Mutating a nanobody against a DUF4258 protein

The starting design is a 125-residue nanobody that sits with all three CDRs against helices and strands of a DUF4258 domain-containing protein from Candidatus Curtissbacteria. All structures and outcomes here are computed predictions, not measurements.

Target: MKIVFTKHASKKFSDFKDFGIIITQLQVKNVVLKSKYNLSDNGNKISASSFNENHNLRVVYKEEKGDIIIITFYIYKKGRYGEY

Starting nanobody: EVQLVESGGRLVRTGGSLRLSCAASGYTFDDDLYGWFRQAPGKEREVVAAISESLGNTWYADSVKGRFTISRDNAKNTVYLQMNSLKPEDTAVYYCARQDYLSGAFKEPEEYDYWGQGTQVTVSS

Folding the sequences together gives this model.
Amino acid sequence: MKIVFTKHASKKFSDFKDFGIIITQLQVKNVVLKSKYNLSDNGNKISASSFNENHNLRVVYKEEKGDIIIITFYIYKKGRYGEY
Amino acid sequence: EVQLVESGGRLVRTGGSLRLSCAASGYTFDDDLYGWFRQAPGKEREVVAAISESLGNTWYADSVKGRFTISRDNAKNTVYLQMNSLKPEDTAVYYCARQDYLSGAFKEPEEYDYWGQGTQVTVSS
């Protein structure tokens, strides 16, 4: 099993860094591997976990031929989607 | 439901200064991000500055660093772009845009949920 990032997802690490926010590949992979998932409207999987005291990291991914494809990820304020 | 209204675009001389305003109304989240974009004739829309509401972080394109300053007035729900040392190359329609969350992809126009109508800035020699 491999975890692969799309071009879009891969670019977001540098975009976040340019904005002053460090997110690592390990943090994103851990969200996928250690959290339960929900399905989105288009059938992709969504997992989330704490990023810091006030924000969560949310990851959108799919499974393809036994591999995990990270489509995108973002951060948001805790409580926005009814979670803690 | 969020509406963005830009104002302040006008004709100015090279070396002049101008401040653009972006007033936001309607329902907003605490963790949004605002971007200022510009589009010159015959060119694609490009991001020039961005600001995070919840984190206060800012970003500037290399072409405007040291000349432009983005800022936010939370009490007025307004974002500003202070433009100093203006050049003819800064001539463009300037747009304010907003994301409902911190996507990280703040340079991509398609990642923004709301857009203003644009305000024309013209810098003469």

Numbering is sequential along each chain, with no antibody scheme. Binder residues L33, S52, N57, W59 and F106 gather around the target's F19. In CDR3, L102 makes a backbone hydrogen bond to target I75, and K107 forms salt bridges with target D15 and D18. In CDR1, D30 and D31 meet the target's basic K77 and R80.

1. The variant with D32L, in CDR1, is predicted to bind about as strongly as the running best, so the starting design stays. Neither aspartate nor leucine keeps a steady contact with the target here, which fits the lack of effect.

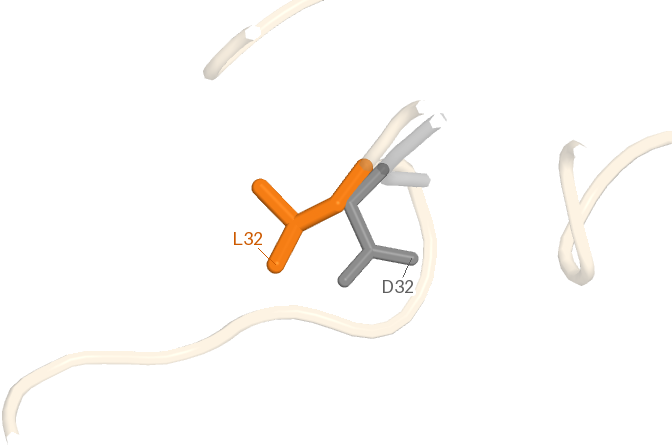
D32L, with the old side chain gray and the new one orange; target residues, blue in close-ups, are too distant to be drawn. Throughout, dashed lines are the polar contacts of just the one model drawn; only those that persist from model to model count as bonds in the text.

2. Carrying A50G, N57D and Y101F, the binder is greatly impaired in predicted binding and cannot be placed reliably. In the running best, A50 grazes target F19, N57 lies against F19 and hydrogen-bonds to its backbone, and Y101 rests on target Y74. A new charge beside F19 may be costly, but the three effects cannot be separated.

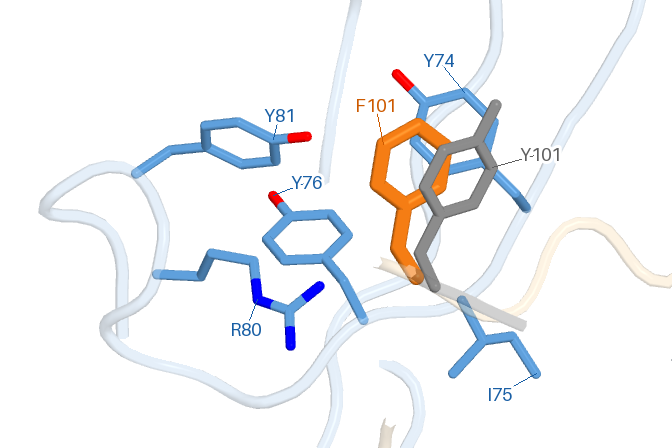
Y101F with target Y74, I75, Y76, R80 and Y81.

3. Put simply, K107R makes the modelled binder stick more tightly. This CDR3 arginine keeps the salt bridges to target D15 and D18 and adds packing against D18, while binder D31 gains contact with target Y76. The broad guanidinium group may fit this acidic helix face better. K107R is carried forward.

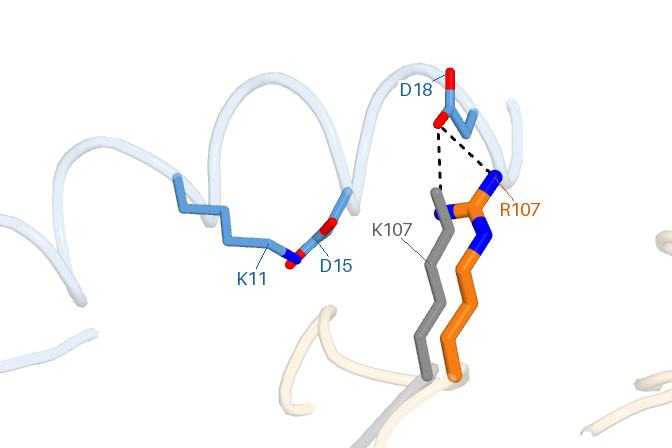
K107R with target K11, D15 and D18.

4. The binder with R107V is predicted to underperform the running best. Valine is short and uncharged, so it cannot replace arginine's salt bridges to target D15 and D18, and no dependable binding mode emerges.

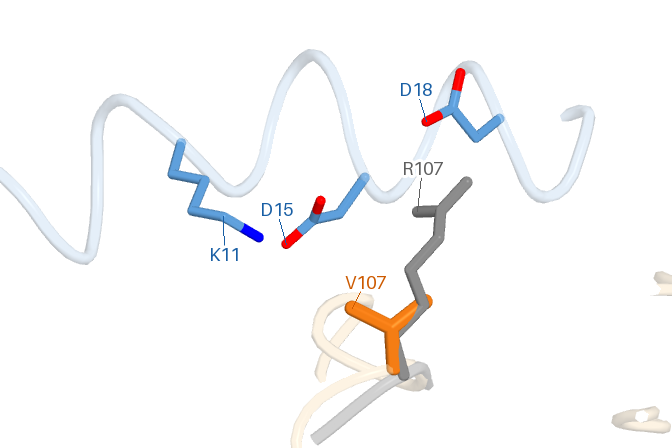
R107V with target K11, D15 and D18.

5. Against the target, R107L makes for a worse predicted binder, again with uncertain placement. Leucine offers more hydrophobic surface than valine, but that apparently does not substitute for a positive charge facing the target's aspartates. R107 stays.

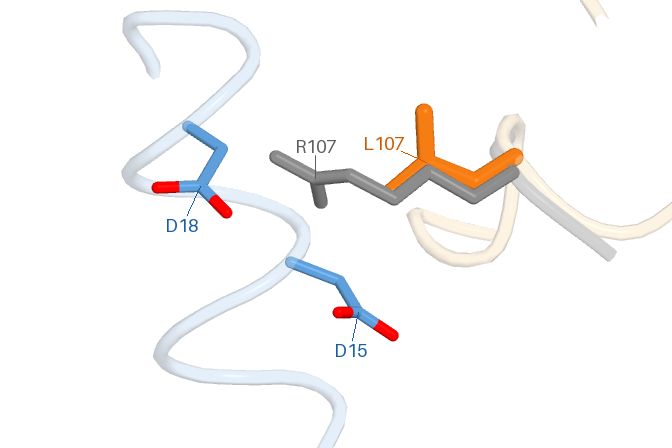
R107L with target D15 and D18.

6. The variant with L33F, S52N and E111D is expected to bind far less strongly than the running best. Before mutation, L33 in CDR1 and S52 in CDR2 both press on target F19, while E111 in CDR3 only brushes target H8. Enlarging two neighbours of one ring could crowd it, though without a trustworthy pose that is a guess.

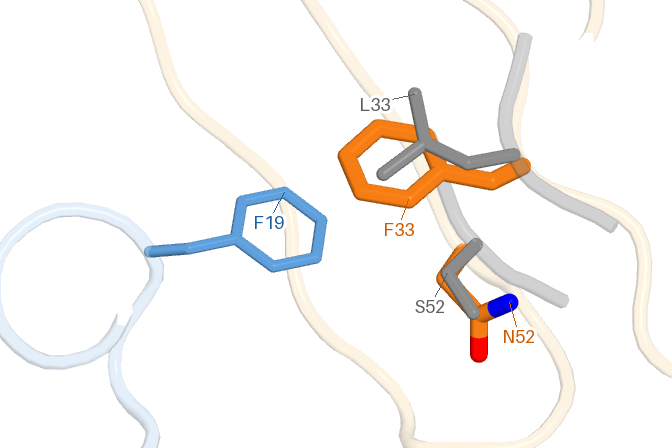
L33F and S52N with target F19.

7. With D32L, Q99A and A105E, the binder is improved in computed binding. L32 now packs against target I75 and Y76, where aspartate had no lasting contact. In CDR3, position 99 has no steady target partner before or after. A105 only skimmed target D15, whereas E105 hydrogen-bonds to target H8 but brings a like charge near D15. CDR1 also trades partners: D30's salt bridge moves from target K77 to R80, and D31 pairs with K77. Since D32L alone was neutral earlier, the surrounding sequence seems to matter. All three mutations are carried forward.

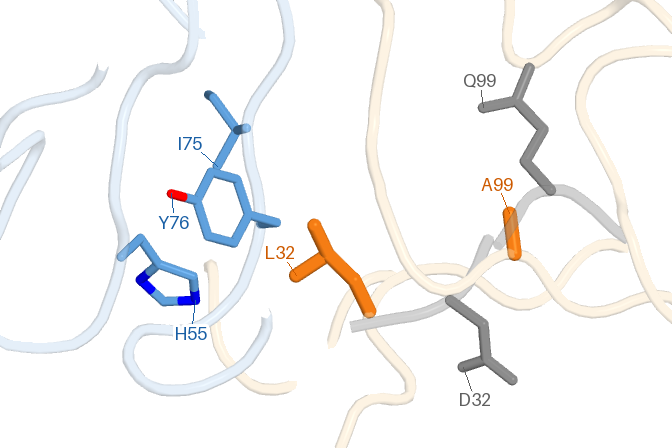
D32L and Q99A with target H55, I75 and Y76.

8. L32F is predicted to make this binder stick less tightly. Phenylalanine contacts target R80 in place of I75 and Y76. Binder D30 and D31 lose their salt bridges, although D31 gains a hydrogen bond to target H55. The ring may be too bulky for leucine's spot, forcing CDR1 to rearrange.

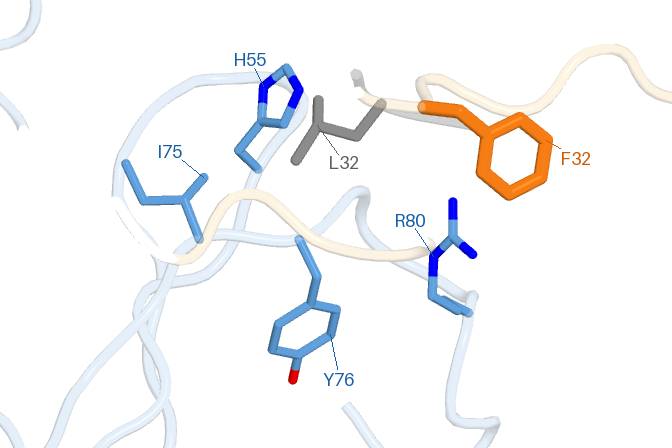
L32F with target H55, I75, Y76 and R80.

9. The binder with L102V roughly matches the running best in predicted binding. Valine, like leucine, touches target F16 and F19 and keeps the backbone hydrogen bond to target I75. Either aliphatic side chain appears adequate, and L102 is retained.

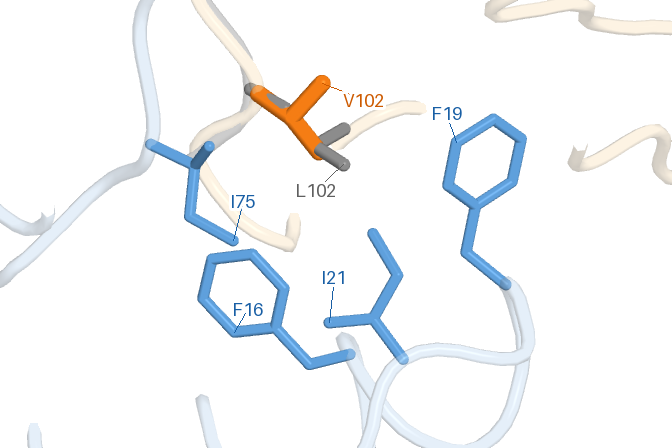
L102V with target F16, F19, I21 and I75.

10. Together, D31N, I51M and R107V make for a worse binder in the model. N31 keeps the backbone hydrogen bond to target K77 but loses the salt bridge, and V107 gives up both packing and charge pairing with target D18. Position 51 in CDR2 remains at the fringe of target F19. The lost salt bridges are a likely cause, consistent with the earlier R107V result, but D31N's share is unknown.

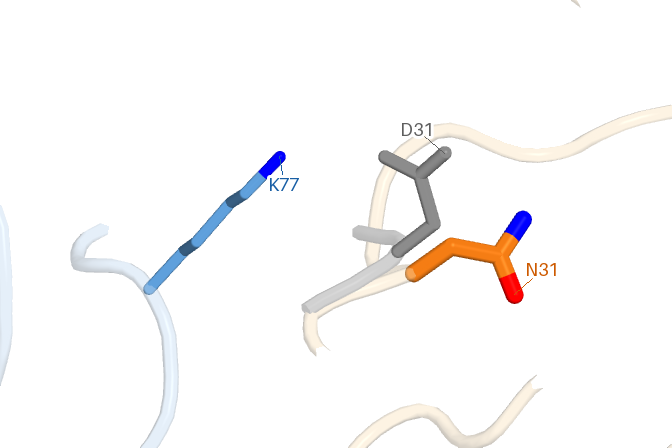
D31N with target K77.

11. The L32D variant is predicted to bind less strongly than the running best. Restoring aspartate removes the packing against target I75 and Y76, and neighbouring D31 loses its bonds to target K77. This reversal isolates position 32: leucine does contribute in this background, perhaps by seating CDR1 against the target strand.

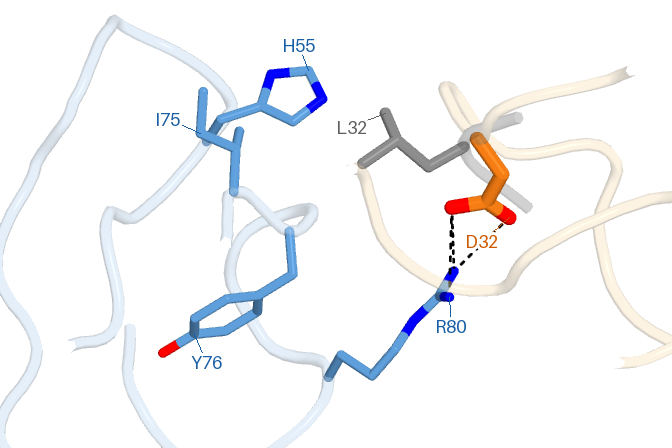
L32D with target H55, I75, Y76 and R80.

12. Carrying F29W, N57L and G104H, the binder is severely impaired in modelled binding, and its placement is unreliable. In the running best, F29's backbone bonds to target K77, N57 hydrogen-bonds to the backbone of target F19 and G20, and G104 lies near target K12, D15 and F16. Leucine's side chain cannot make hydrogen bonds, and the two larger rings may lack room, but no single cause can be assigned.

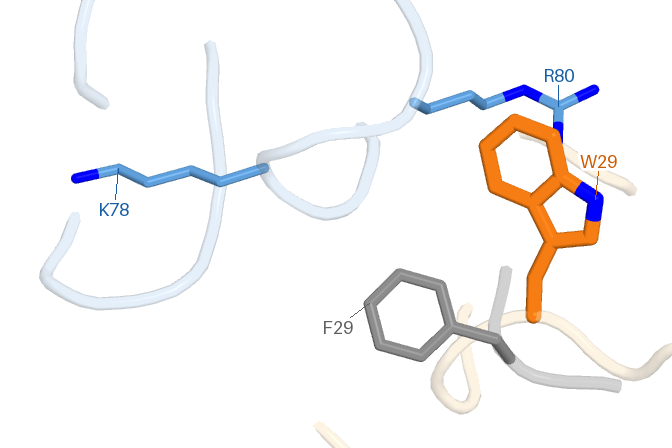
F29W, laid onto the earlier design's pose, with target K78 and R80.

13. F106Y, in CDR3, loosens the binder's predicted grip. Tyrosine still touches target F19, but both it and binder R107 lose their packing against target D18. R107 gains a salt bridge to target D15, evidently without making up the difference. The added hydroxyl may disturb a close fit along the helix.

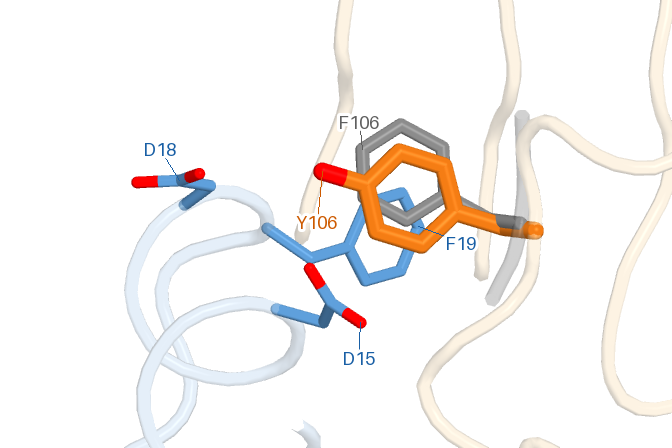
F106Y with target D15, D18 and F19.

14. The binder with L33F is expected to underperform the running best. Either side chain contacts target F19, but with phenylalanine, binder D30 and D31 lose their salt bridges to target R80 and K77, despite some new contacts nearby. As with L32F, extra bulk seems to shift CDR1.

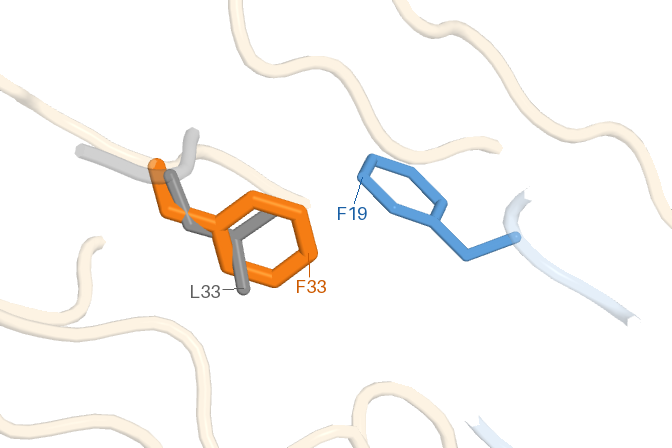
L33F with target F19.

15. R107K makes for an essentially unchanged binder by prediction. Lysine keeps the salt bridge to target D18 and loses arginine's packing there. In this background the positive charge seems sufficient, although arginine was favored earlier. R107 is retained.

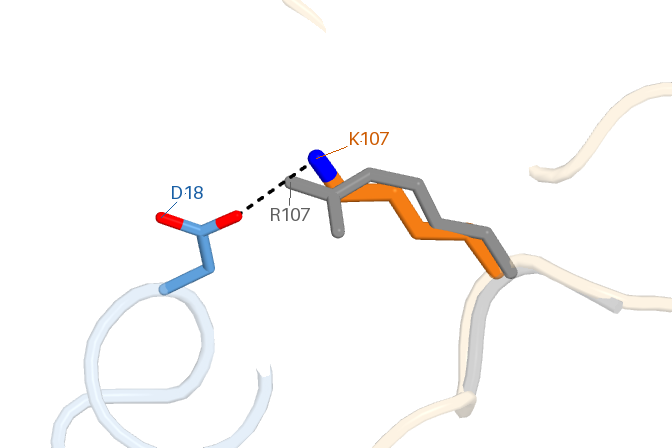
R107K with target D18.

16. The N57R variant is predicted to bind more strongly than the running best. Asparagine packed against target F19 and hydrogen-bonded to the F19 and G20 backbone. Arginine keeps the G20 bond and lies across target F19, G20 and I21. That wider contact plausibly outweighs the loss of binder E105's bond to target H8 and binder D100's packing against target R80. N57R is kept.

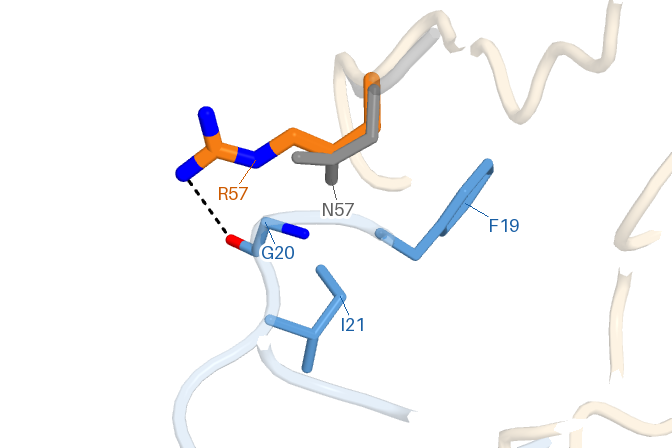
N57R with target F19, G20 and I21.

The overall best design carries D32L, N57R, Q99A, A105E and K107R. Its interface is confidently modelled, and its predicted binding is far better than the starting design's.

Final nanobody: EVQLVESGGRLVRTGGSLRLSCAASGYTFDDLLYGWFRQAPGKEREVVAAISESLGRTWYADSVKGRFTISRDNAKNTVYLQMNSLKPEDTAVYYCARADYLSGEFREPEEYDYWGQGTQVTVSS

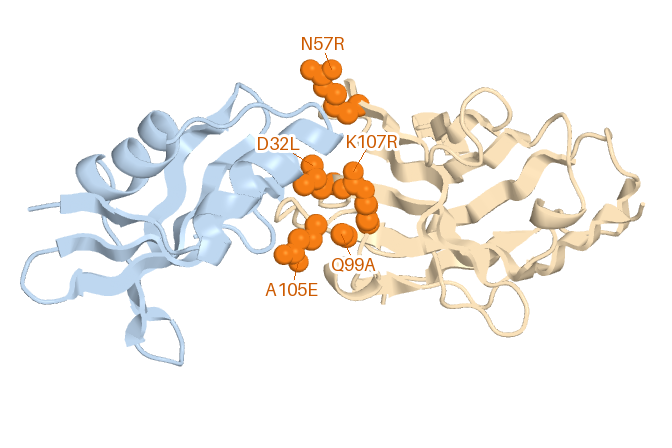
The final complex, with the target pale blue, the binder pale orange and side chains that differ from the start as orange spheres.

So what does this target want? The predictions favor a close fit around its F19, supplied by binder L33, S52, R57, W59, L102 and F106. Position 57 does best with arginine, which can both pack and hydrogen-bond to the backbone, while 102 accepts leucine or valine. Along the target's Y74 to K77 strand, the favored design uses Y101 and L32 for packing, the backbone of 102 for hydrogen bonding and acidic D31 for a salt bridge, with leucine's benefit at 32 depending on the surrounding sequence. Opposite target D18, binder position 107 should be long and positively charged.

The predictions argue against phenylalanine at binder positions 32 and 33, tyrosine at 106, and valine or leucine at 107. Aspartate and leucine at 57 are suspect too, but each appears only alongside other mutations.